# Mutations in a nanobody against a Helicobacter HP0495 family protein

The target is an HP0495 family protein from Helicobacter, possibly one domain of it: MRHIEGKPNIIYPCKWEFRIIGESQERLTTIIQELVQKPYNLIIKNHSSKGRFISMHLDVEVIDETERNSIYSALSSHPEVKMVL

The starting nanobody, numbered sequentially along its chain: QVQLQESGGGLVQAGGSLRLSCAASGTGFIVARMGWYRQAPGKEREFVATIPFLGATKYADSVKGRFTISRDNAKNTVYLQMNSLKPEDTAVYYCAVRVLSLSRSSSVSEYWGQGTQVTVSS

Predicted structure:
């Protein structure tokens, strides 16, 4: 029997935080505005070392795992988005 | 380049139901907003329903409680379930999608289907 670790029980709907890294606040904000048409909170964090990258935290309610994975996939596939955590 | 394929229209008696589908195909984009509009002969095109990538659906007052919009993001397909149909619902129904380009410009474009006829007889 295999012990499976690391996956919490997630009760939906729930608030989820996406951490989005890219080079342009304006372009990242445009992408988020086009994808998310419900209330969200977007916090701009400081740049990485040397100020080349910015980090943004997107807090938004997701209704199920499919919705959460869909937004993650859309964000991570966009060339303006360098990383999504 | 986005290609839209609508289906599901037809002739139905008042009180009946139809389900419209519209699939967006192609590469290089994310489908952001999808929706349905309709145009009866001699009238202006009017809004029916929209569904965003993430967020709440919206409906025209004339269809609330009777029509339900939904989408399958994996298939880039939007659906319109039309129940309790009335003769005044007779129109050509158009699928519309707003896409976000997967390019560094992040440009946004809107595309329209060819339309599918819905006829509700009394």
């Amino acid at each position: 029997m295999r012990h499976i670790e690391g996956k919490p029980n997630i009760i939906y709907p729930c608030k989820w935080e996406f951490r989005i890294i890219g080079e342009s606040q304006e372009r990242l904000t445009t992408i988020i505005q086009e994808l998310v048409q419900k209330p969200y909170n977007l916090i701009i964090k400081n740049h990485s070392s040397k100020g080349r990258f910015i980090s943004m935290h997107l807090d938004v309610e997701v209704i199920d795992e499919t919705e959460r994975n869909s937004i993650y996939s859309a964000l991570s596939s966009h060339p303006e988005v360098k990383m999504v955590l | 380049q986005v290609q839209l394929q609508e289906s599901g229209g037809g002739l139905v008696q008042a009180g009946g139901s139809l389900r419209l589908s519209c699939a967006a195909s192609g590469t290089g984009f994310i489908v952001a907003r999808m929706g349905w509009y309709r145009q009866a002969p001699g009238k202006e095109r009017e809004f029916v329903a929209t569904i965003p990538f993430l967020g709440a659906t919206k409906y025209a007052d004339s269809v609330k409680g009777r029509f339900t919009i939904s989408r399958d993001n994996a298939k880039n397909t939007v659906y319109l379930q039309m129940n309790s149909l009335k003769p005044e619902d007779t129109a050509v129904y158009y699928c519309a999608v707003r896409v976000l380009s997967l390019s560094r410009s992040s440009s946004v474009s809107e595309y329209w289907g060819q339309g599918t006829q819905v006829t509700v007889s009394s």

Every structure and binding outcome here is a prediction drawn from a modeled interface, not a measurement.

1. Q: Arg104, in the binder's CDR3 loop, forms a salt bridge with target Glu23 but lies near the target's positive Arg27 and Lys82. What does mutating arginine 104 to lysine do?

A: Predicted binding is about the same, and the starting design remains the parent. Lys104 loses the salt bridge, touches target Glu80 and hydrogen-bonds through its backbone to Arg27, with Lys82 still close. The new contacts may offset the lost one.

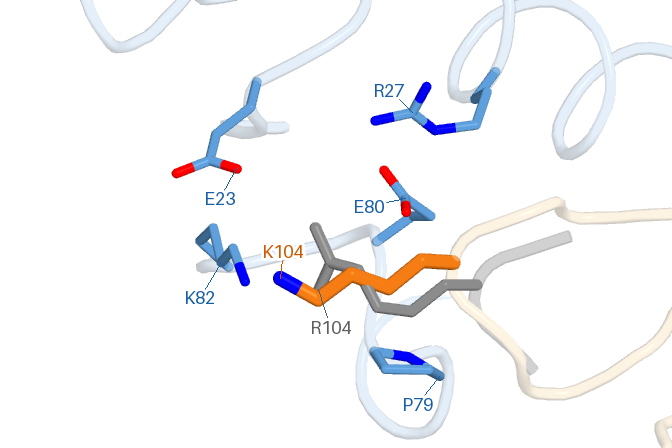
Arginine 104 to lysine, with the old side chain gray, the new one orange, and target Glu23, Arg27, Pro79, Glu80 and Lys82 blue. Throughout, dashed lines are the polar contacts of just the one model drawn; the text counts only contacts that most of the models share.

2. Q: Arg98, also in CDR3, makes a salt bridge with Glu34 on a target helix. How does arginine 98 to asparagine fare?

A: The mutation is predicted to weaken binding and is dropped. Asn98 only grazes Glu34, probably because a short, neutral amide offers neither the reach nor the charge to pair with that carboxylate.

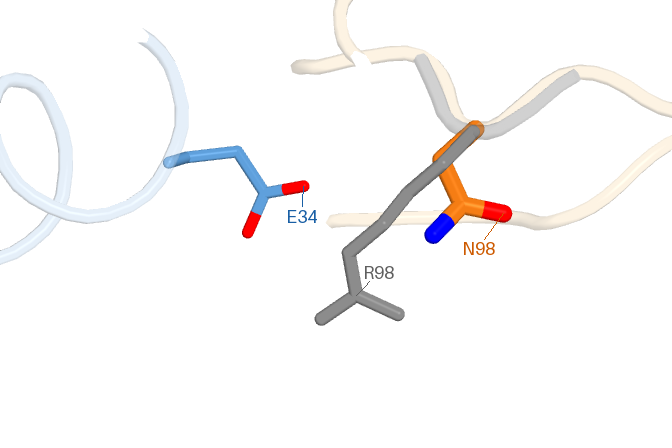
Arginine 98 to asparagine, beside target Glu34.

3. Q: Phe53 in CDR2 rests against the target's helical Leu35, Ser70 and Ala74. What follows from phenylalanine 53 to valine?

A: This candidate is computed to be unfavorable, so Phe53 stays. Val53 touches target Ser70 and Ile71 but leaves Leu35 and Ala74. Elsewhere, binder Ile30 meets target His78, while the binder's Gly55 backbone and Asn73 hydrogen-bond to target Glu67 and Ser70, respectively. These gains apparently cannot replace the ring's broad nonpolar surface.

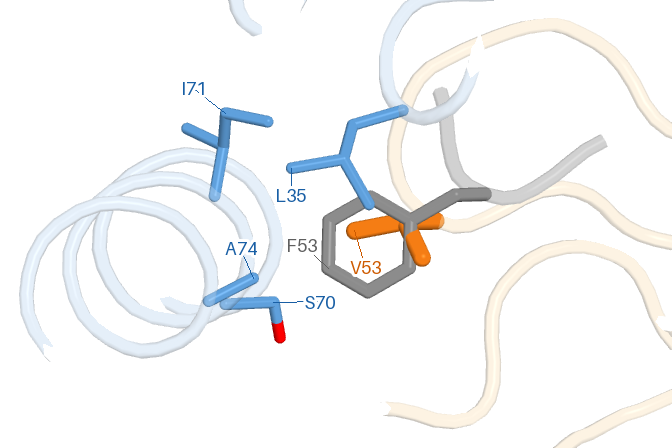
Phenylalanine 53 to valine, with target Leu35, Ser70, Ile71 and Ala74.

4. Q: Leu100 in CDR3 lies against target Ile31 and His78. What happens with leucine 100 to serine?

A: It is predicted to destabilize the complex greatly, and the parent stands. The binder can no longer be placed reliably, so Ser100's contacts are unknown. A small polar side chain would likely leave this hydrophobic patch uncovered.

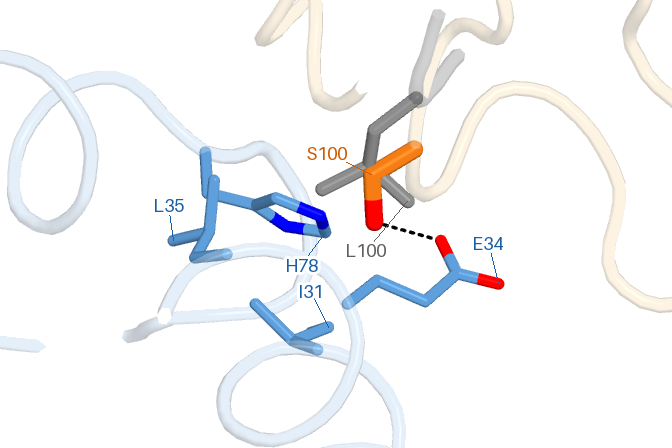
Leucine 100 to serine, with target Ile31, Glu34, Leu35 and His78.

5. Q: Leu54 in CDR2 touches target Val36, Lys38 and Glu67, and its backbone hydrogen-bonds to that of target Leu35 and Gln37. What about leucine 54 to proline?

A: The mutation is computed to be highly unfavorable and is discarded. No trustworthy bound arrangement emerges. Proline lacks a backbone NH and restricts the chain's angles, so it may spoil the loop's fit against the target.

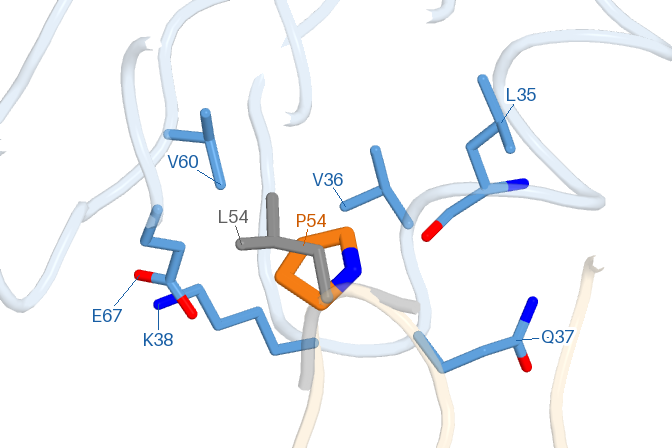
Leucine 54 to proline, laid onto the parent's pose, with target Leu35, Val36, Gln37, Lys38, Val60 and Glu67.

6. Q: Ile30 in CDR1 contacts target Ala74. What is the effect of isoleucine 30 to leucine?

A: The swap is computed to be roughly neutral, and the parent keeps Ile30. Leu30 touches the same alanine, suggesting that either isomer supplies enough nonpolar surface.

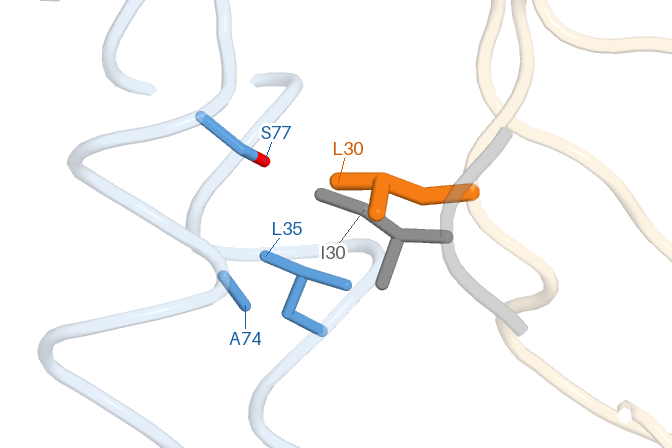
Isoleucine 30 to leucine, near target Leu35, Ala74 and Ser77.

7. Q: Val108 in CDR3 leans on target Glu34. Where does valine 108 to tyrosine lead?

A: This candidate is predicted to weaken binding and is set aside. Its placement is too uncertain to assign contacts. One possibility is that the large ring crowds a space suited to valine.

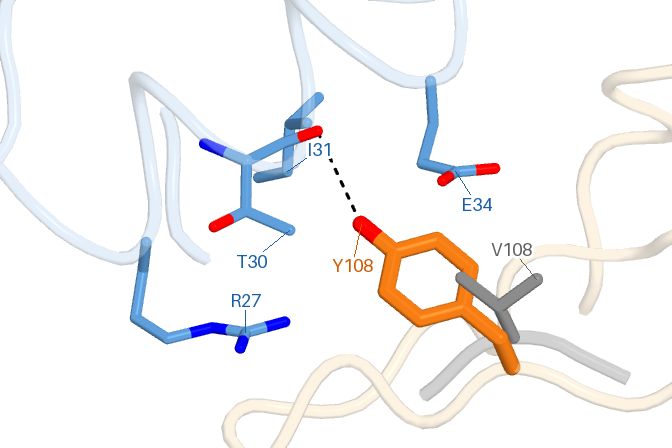
Valine 108 to tyrosine, with target Arg27, Thr30, Ile31 and Glu34.

8. Q: Ala32 in CDR1 only brushes target Glu34. What comes of alanine 32 to valine?

A: It is predicted to stabilize the complex, and the candidate becomes the parent. Val32 sits against Glu34 and hydrogen-bonds through its backbone to target Gln37. Binder Ile30 gains contact with target Leu35, while binder Leu54 loses its backbone bond to that residue. The added methyl groups probably fill space that alanine leaves empty.

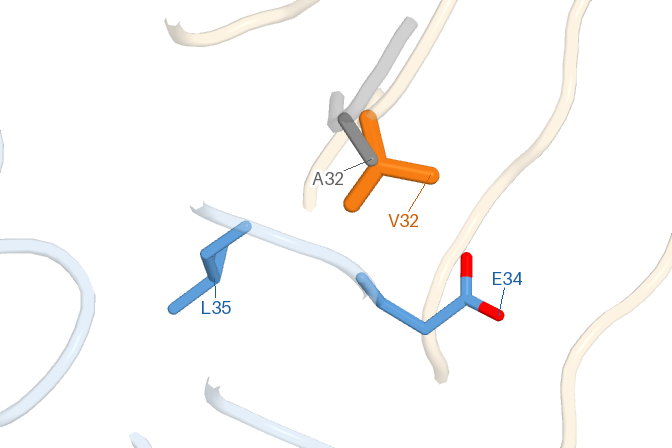
Alanine 32 to valine, beside target Glu34 and Leu35.

9. Q: In the Val32 parent, binder Arg104 lies near the like charge of target Lys82 and shows no salt bridge. What does arginine 104 to lysine do here?

A: Predicted binding hardly moves, and Arg104 stays. Lys104 again touches target Glu80 and bonds through its backbone to target Arg27, still near Lys82. The site seems to accept either long, positive side chain.

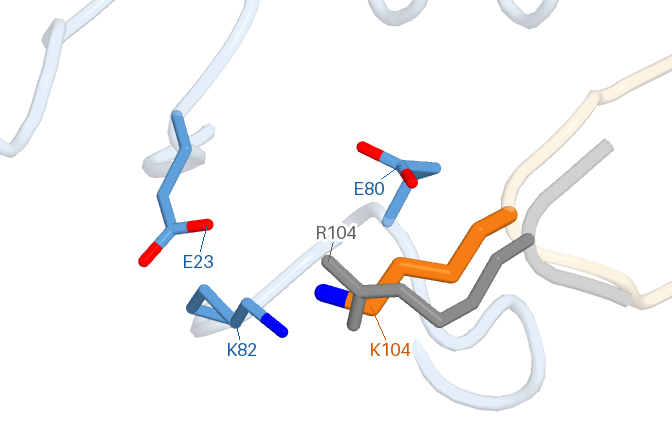
Arginine 104 to lysine, with target Glu23, Glu80 and Lys82.

10. Q: Binder Phe53 still covers target Leu35, Ser70 and Ala74. How does phenylalanine 53 to lysine turn out?

A: The mutation is predicted to destabilize the complex and is not kept. Lys53 scarcely reaches Ala74. Binder Ile30 also loses Ala74, and binder Leu54 loses target Val36 and Glu67. Together with the valine result, this suggests that the largely nonpolar patch prefers a broad, uncharged side chain.

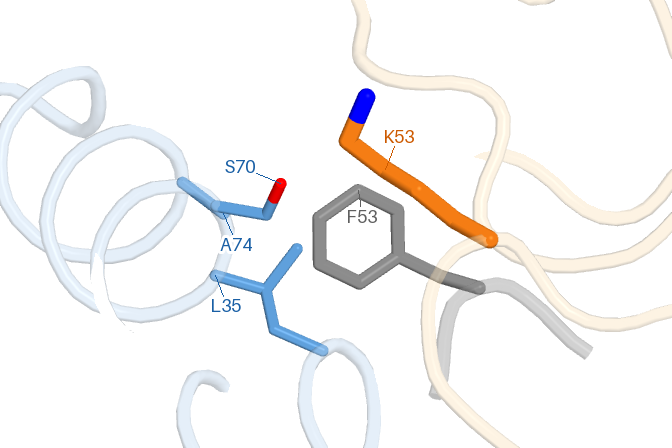
Phenylalanine 53 to lysine, with target Leu35, Ser70 and Ala74.

11. Q: Pro52 in CDR2 sits against target Gln37. What should we expect from proline 52 to asparagine?

A: It is computed to make little difference, so the parent is unchanged. Asn52 keeps the contact and hydrogen-bonds to Gln37's backbone, but binder Leu54 loses its own backbone bond there and its contact with target Val36. Binder Arg104 regains its salt bridge to target Glu23 while approaching the target's positive Arg27. Gains and losses plausibly cancel.

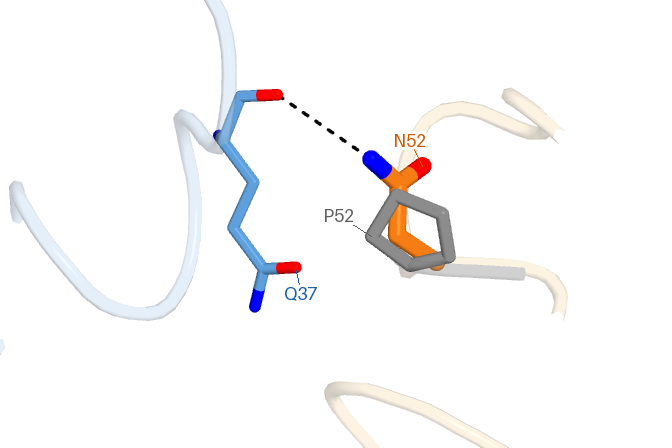
Proline 52 to asparagine, beside target Gln37.

12. Q: Ala56 in CDR2 makes glancing contact with target Gln37. What does alanine 56 to isoleucine bring?

A: The complex is predicted to be about as stable as before, and Ala56 remains. Ile56 also just skims Gln37, so its extra bulk probably lies outside the interface.

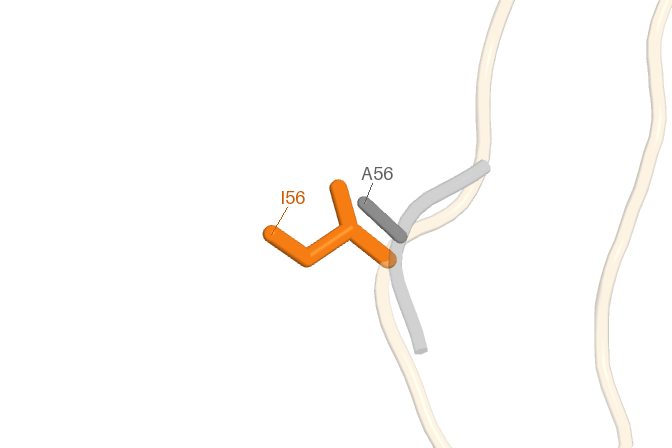
Alanine 56 to isoleucine, with no target residue close enough to be drawn.

13. Q: Binder Val32 contacts target Glu34 and bonds through its backbone to target Gln37. What happens with valine 32 to tyrosine?

A: This mutation is predicted to weaken binding sharply, and valine is retained. The model finds no dependable way to seat the binder. Since valine outperforms both alanine and tyrosine, the space probably fits a modest side chain but not an aromatic ring.

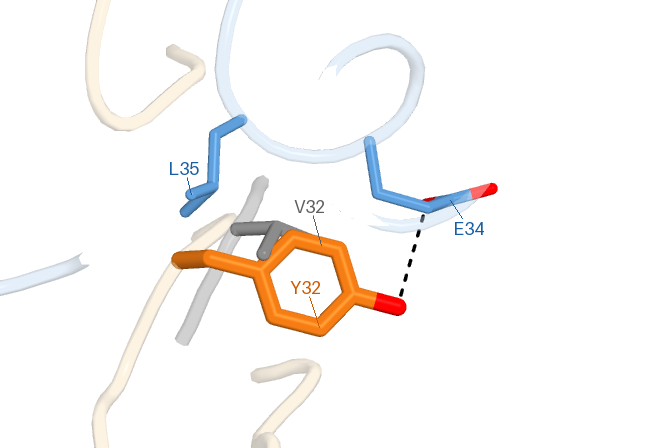
Valine 32 to tyrosine, beside target Glu34 and Leu35.

14. Q: Binder Arg98 keeps its salt bridge to target Glu34 in the Val32 parent. How does arginine 98 to asparagine fare in this setting?

A: Once more it is computed to be unfavorable and is dropped. Asn98 has no consistent target contact. Binder Arg33 pairs with Glu34 instead, binder Arg104 pairs with target Glu23, and binder Leu54 recovers its backbone bond to target Leu35, which binder Ile30 no longer touches. The rearrangement apparently cannot make up for Arg98.

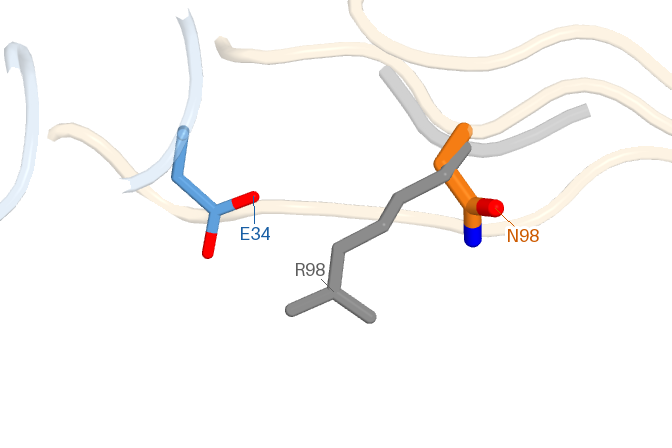
Arginine 98 to asparagine, with target Glu34.

15. Q: Binder Pro52 still rests on target Gln37. What is the result of proline 52 to alanine?

A: The candidate is predicted to strengthen binding and becomes the parent, carrying Val32 and Ala52. Ala52 keeps the Gln37 contact, and binder Leu54 loses its backbone bond to that residue. The contacts do not explain the gain. Perhaps a small residue without proline's ring lets the loop settle in a way that the larger, polar asparagine does not.

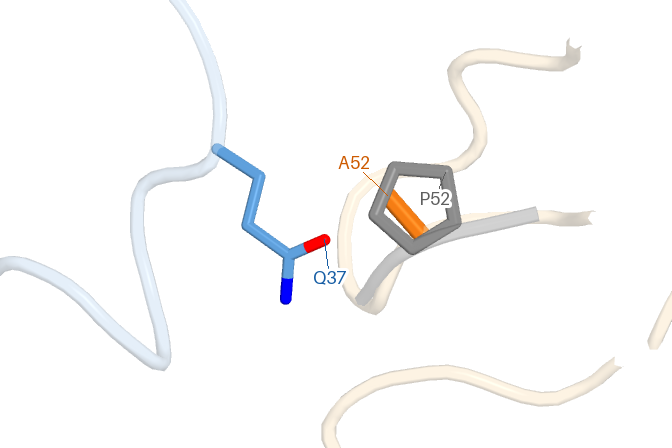
Proline 52 to alanine, beside target Gln37.

16. Q: Ser105 in CDR3 lightly brushes target Arg27. What follows from serine 105 to proline?

A: It is computed to be favorable, and Pro105 joins Val32 and Ala52 in the parent. Pro105 itself only grazes target Arg27 and Glu80. Binder Arg104 gains contact with target Pro79 and loses a backbone hydrogen bond to Arg27, while the backbone of binder Ser106 bonds to Glu80. Proline may act indirectly, stiffening CDR3 in a shape that presents its neighbors to the target.

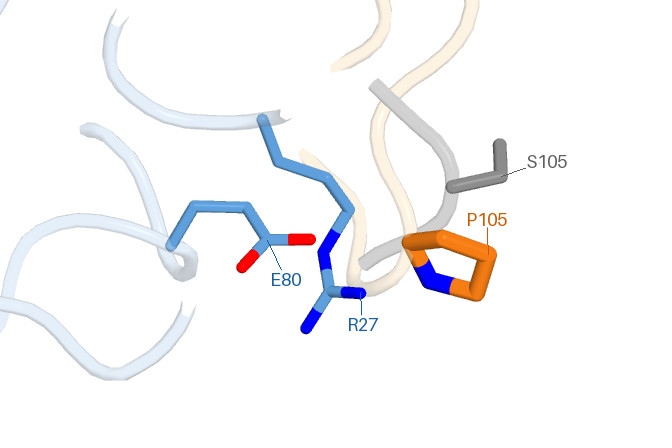
Serine 105 to proline, near target Arg27 and Glu80.

17. Q: Leu102 in CDR3 lies on His78 and Pro79 in a target loop. What does leucine 102 to glutamate do?

A: The mutation is predicted to destabilize the complex, so leucine stays. Glu102 makes only faint contact with target Ser77, His78 and Pro79, and binder Ile30 loses target Ala74. Binder Arg104 bonds to Pro79's backbone and is no longer near target Arg27. A carboxylate probably prefers water to the ring surfaces that leucine covers.

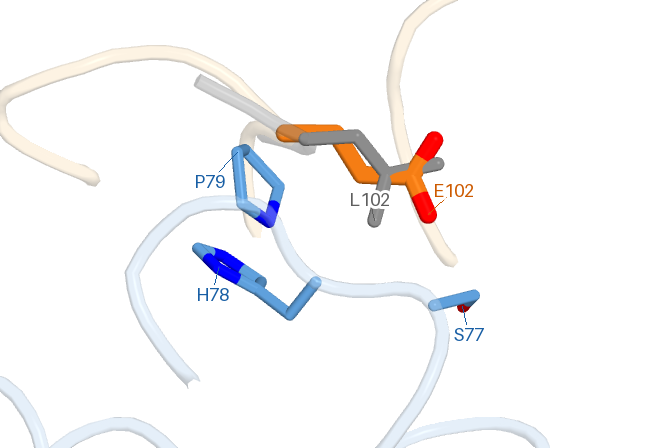
Leucine 102 to glutamate, with target Ser77, His78 and Pro79.

18. Q: Binder Leu100 now contacts target Ile31, Leu35 and His78. What comes of leucine 100 to phenylalanine?

A: It is computed to be strongly unfavorable, and the parent stands. Phe100 keeps those contacts and adds target Glu34. Binder Arg104 bonds to the backbone of target Pro79, and binder Ser106 settles against target Glu80. However, binder Ser101 loses its backbone bond to His78, binder Ile30 loses Leu35, and Arg104 loses its salt bridge to target Glu23. The ring probably displaces its neighbors, which, with the serine result, suggests a site closely matched to leucine.

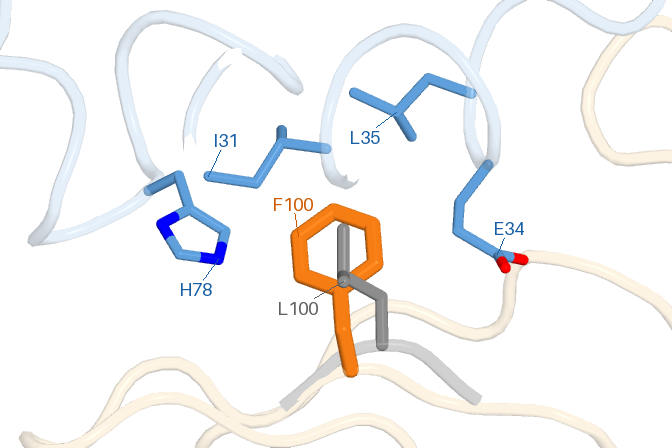
Leucine 100 to phenylalanine, with target Ile31, Glu34, Leu35 and His78.

The best design combines alanine 32 to valine, proline 52 to alanine and serine 105 to proline. It is predicted to bind far better than the starting nanobody, with a confidently modeled interface.

Its sequence: QVQLQESGGGLVQAGGSLRLSCAASGTGFIVVRMGWYRQAPGKEREFVATIAFLGATKYADSVKGRFTISRDNAKNTVYLQMNSLKPEDTAVYYCAVRVLSLSRPSSVSEYWGQGTQVTVSS

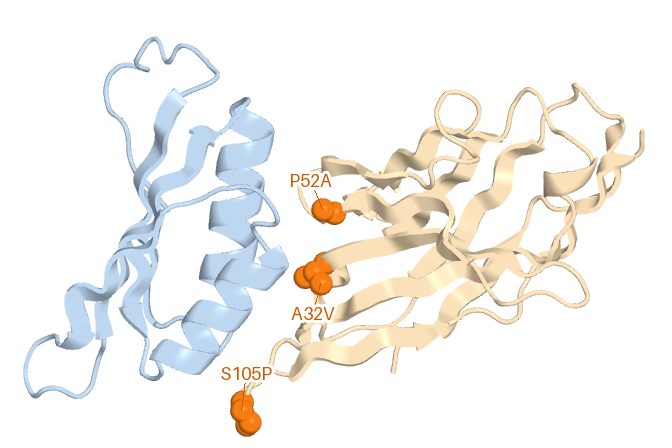
The whole final complex, with the target pale blue, the binder pale orange and the side chains that differ from the start as orange spheres.

What does this target want from a binder? The predictions favor well-fitted nonpolar side chains: a broad ring at binder position 53 over target Leu35, Ser70 and Ala74, leucine at 100 against target Ile31, Leu35 and His78, and leucine at 102 on target His78 and Pro79. Around target Glu34, they favor a salt bridge from binder Arg98 and compact valines at 32 and 108. Alanine at binder position 52 and proline at 105 are preferred, possibly for loop shape. There is more freedom at 30, which takes isoleucine or leucine, at 104, which takes arginine or lysine, and at the peripheral 56.

In the binder, the predictions disfavor shrinking Phe53, placing lysine at 53 or glutamate at 102, and trading Arg98 for a short neutral residue. They also argue against aromatic bulk at 32, 100 or 108, a small polar residue at 100, and proline at 54.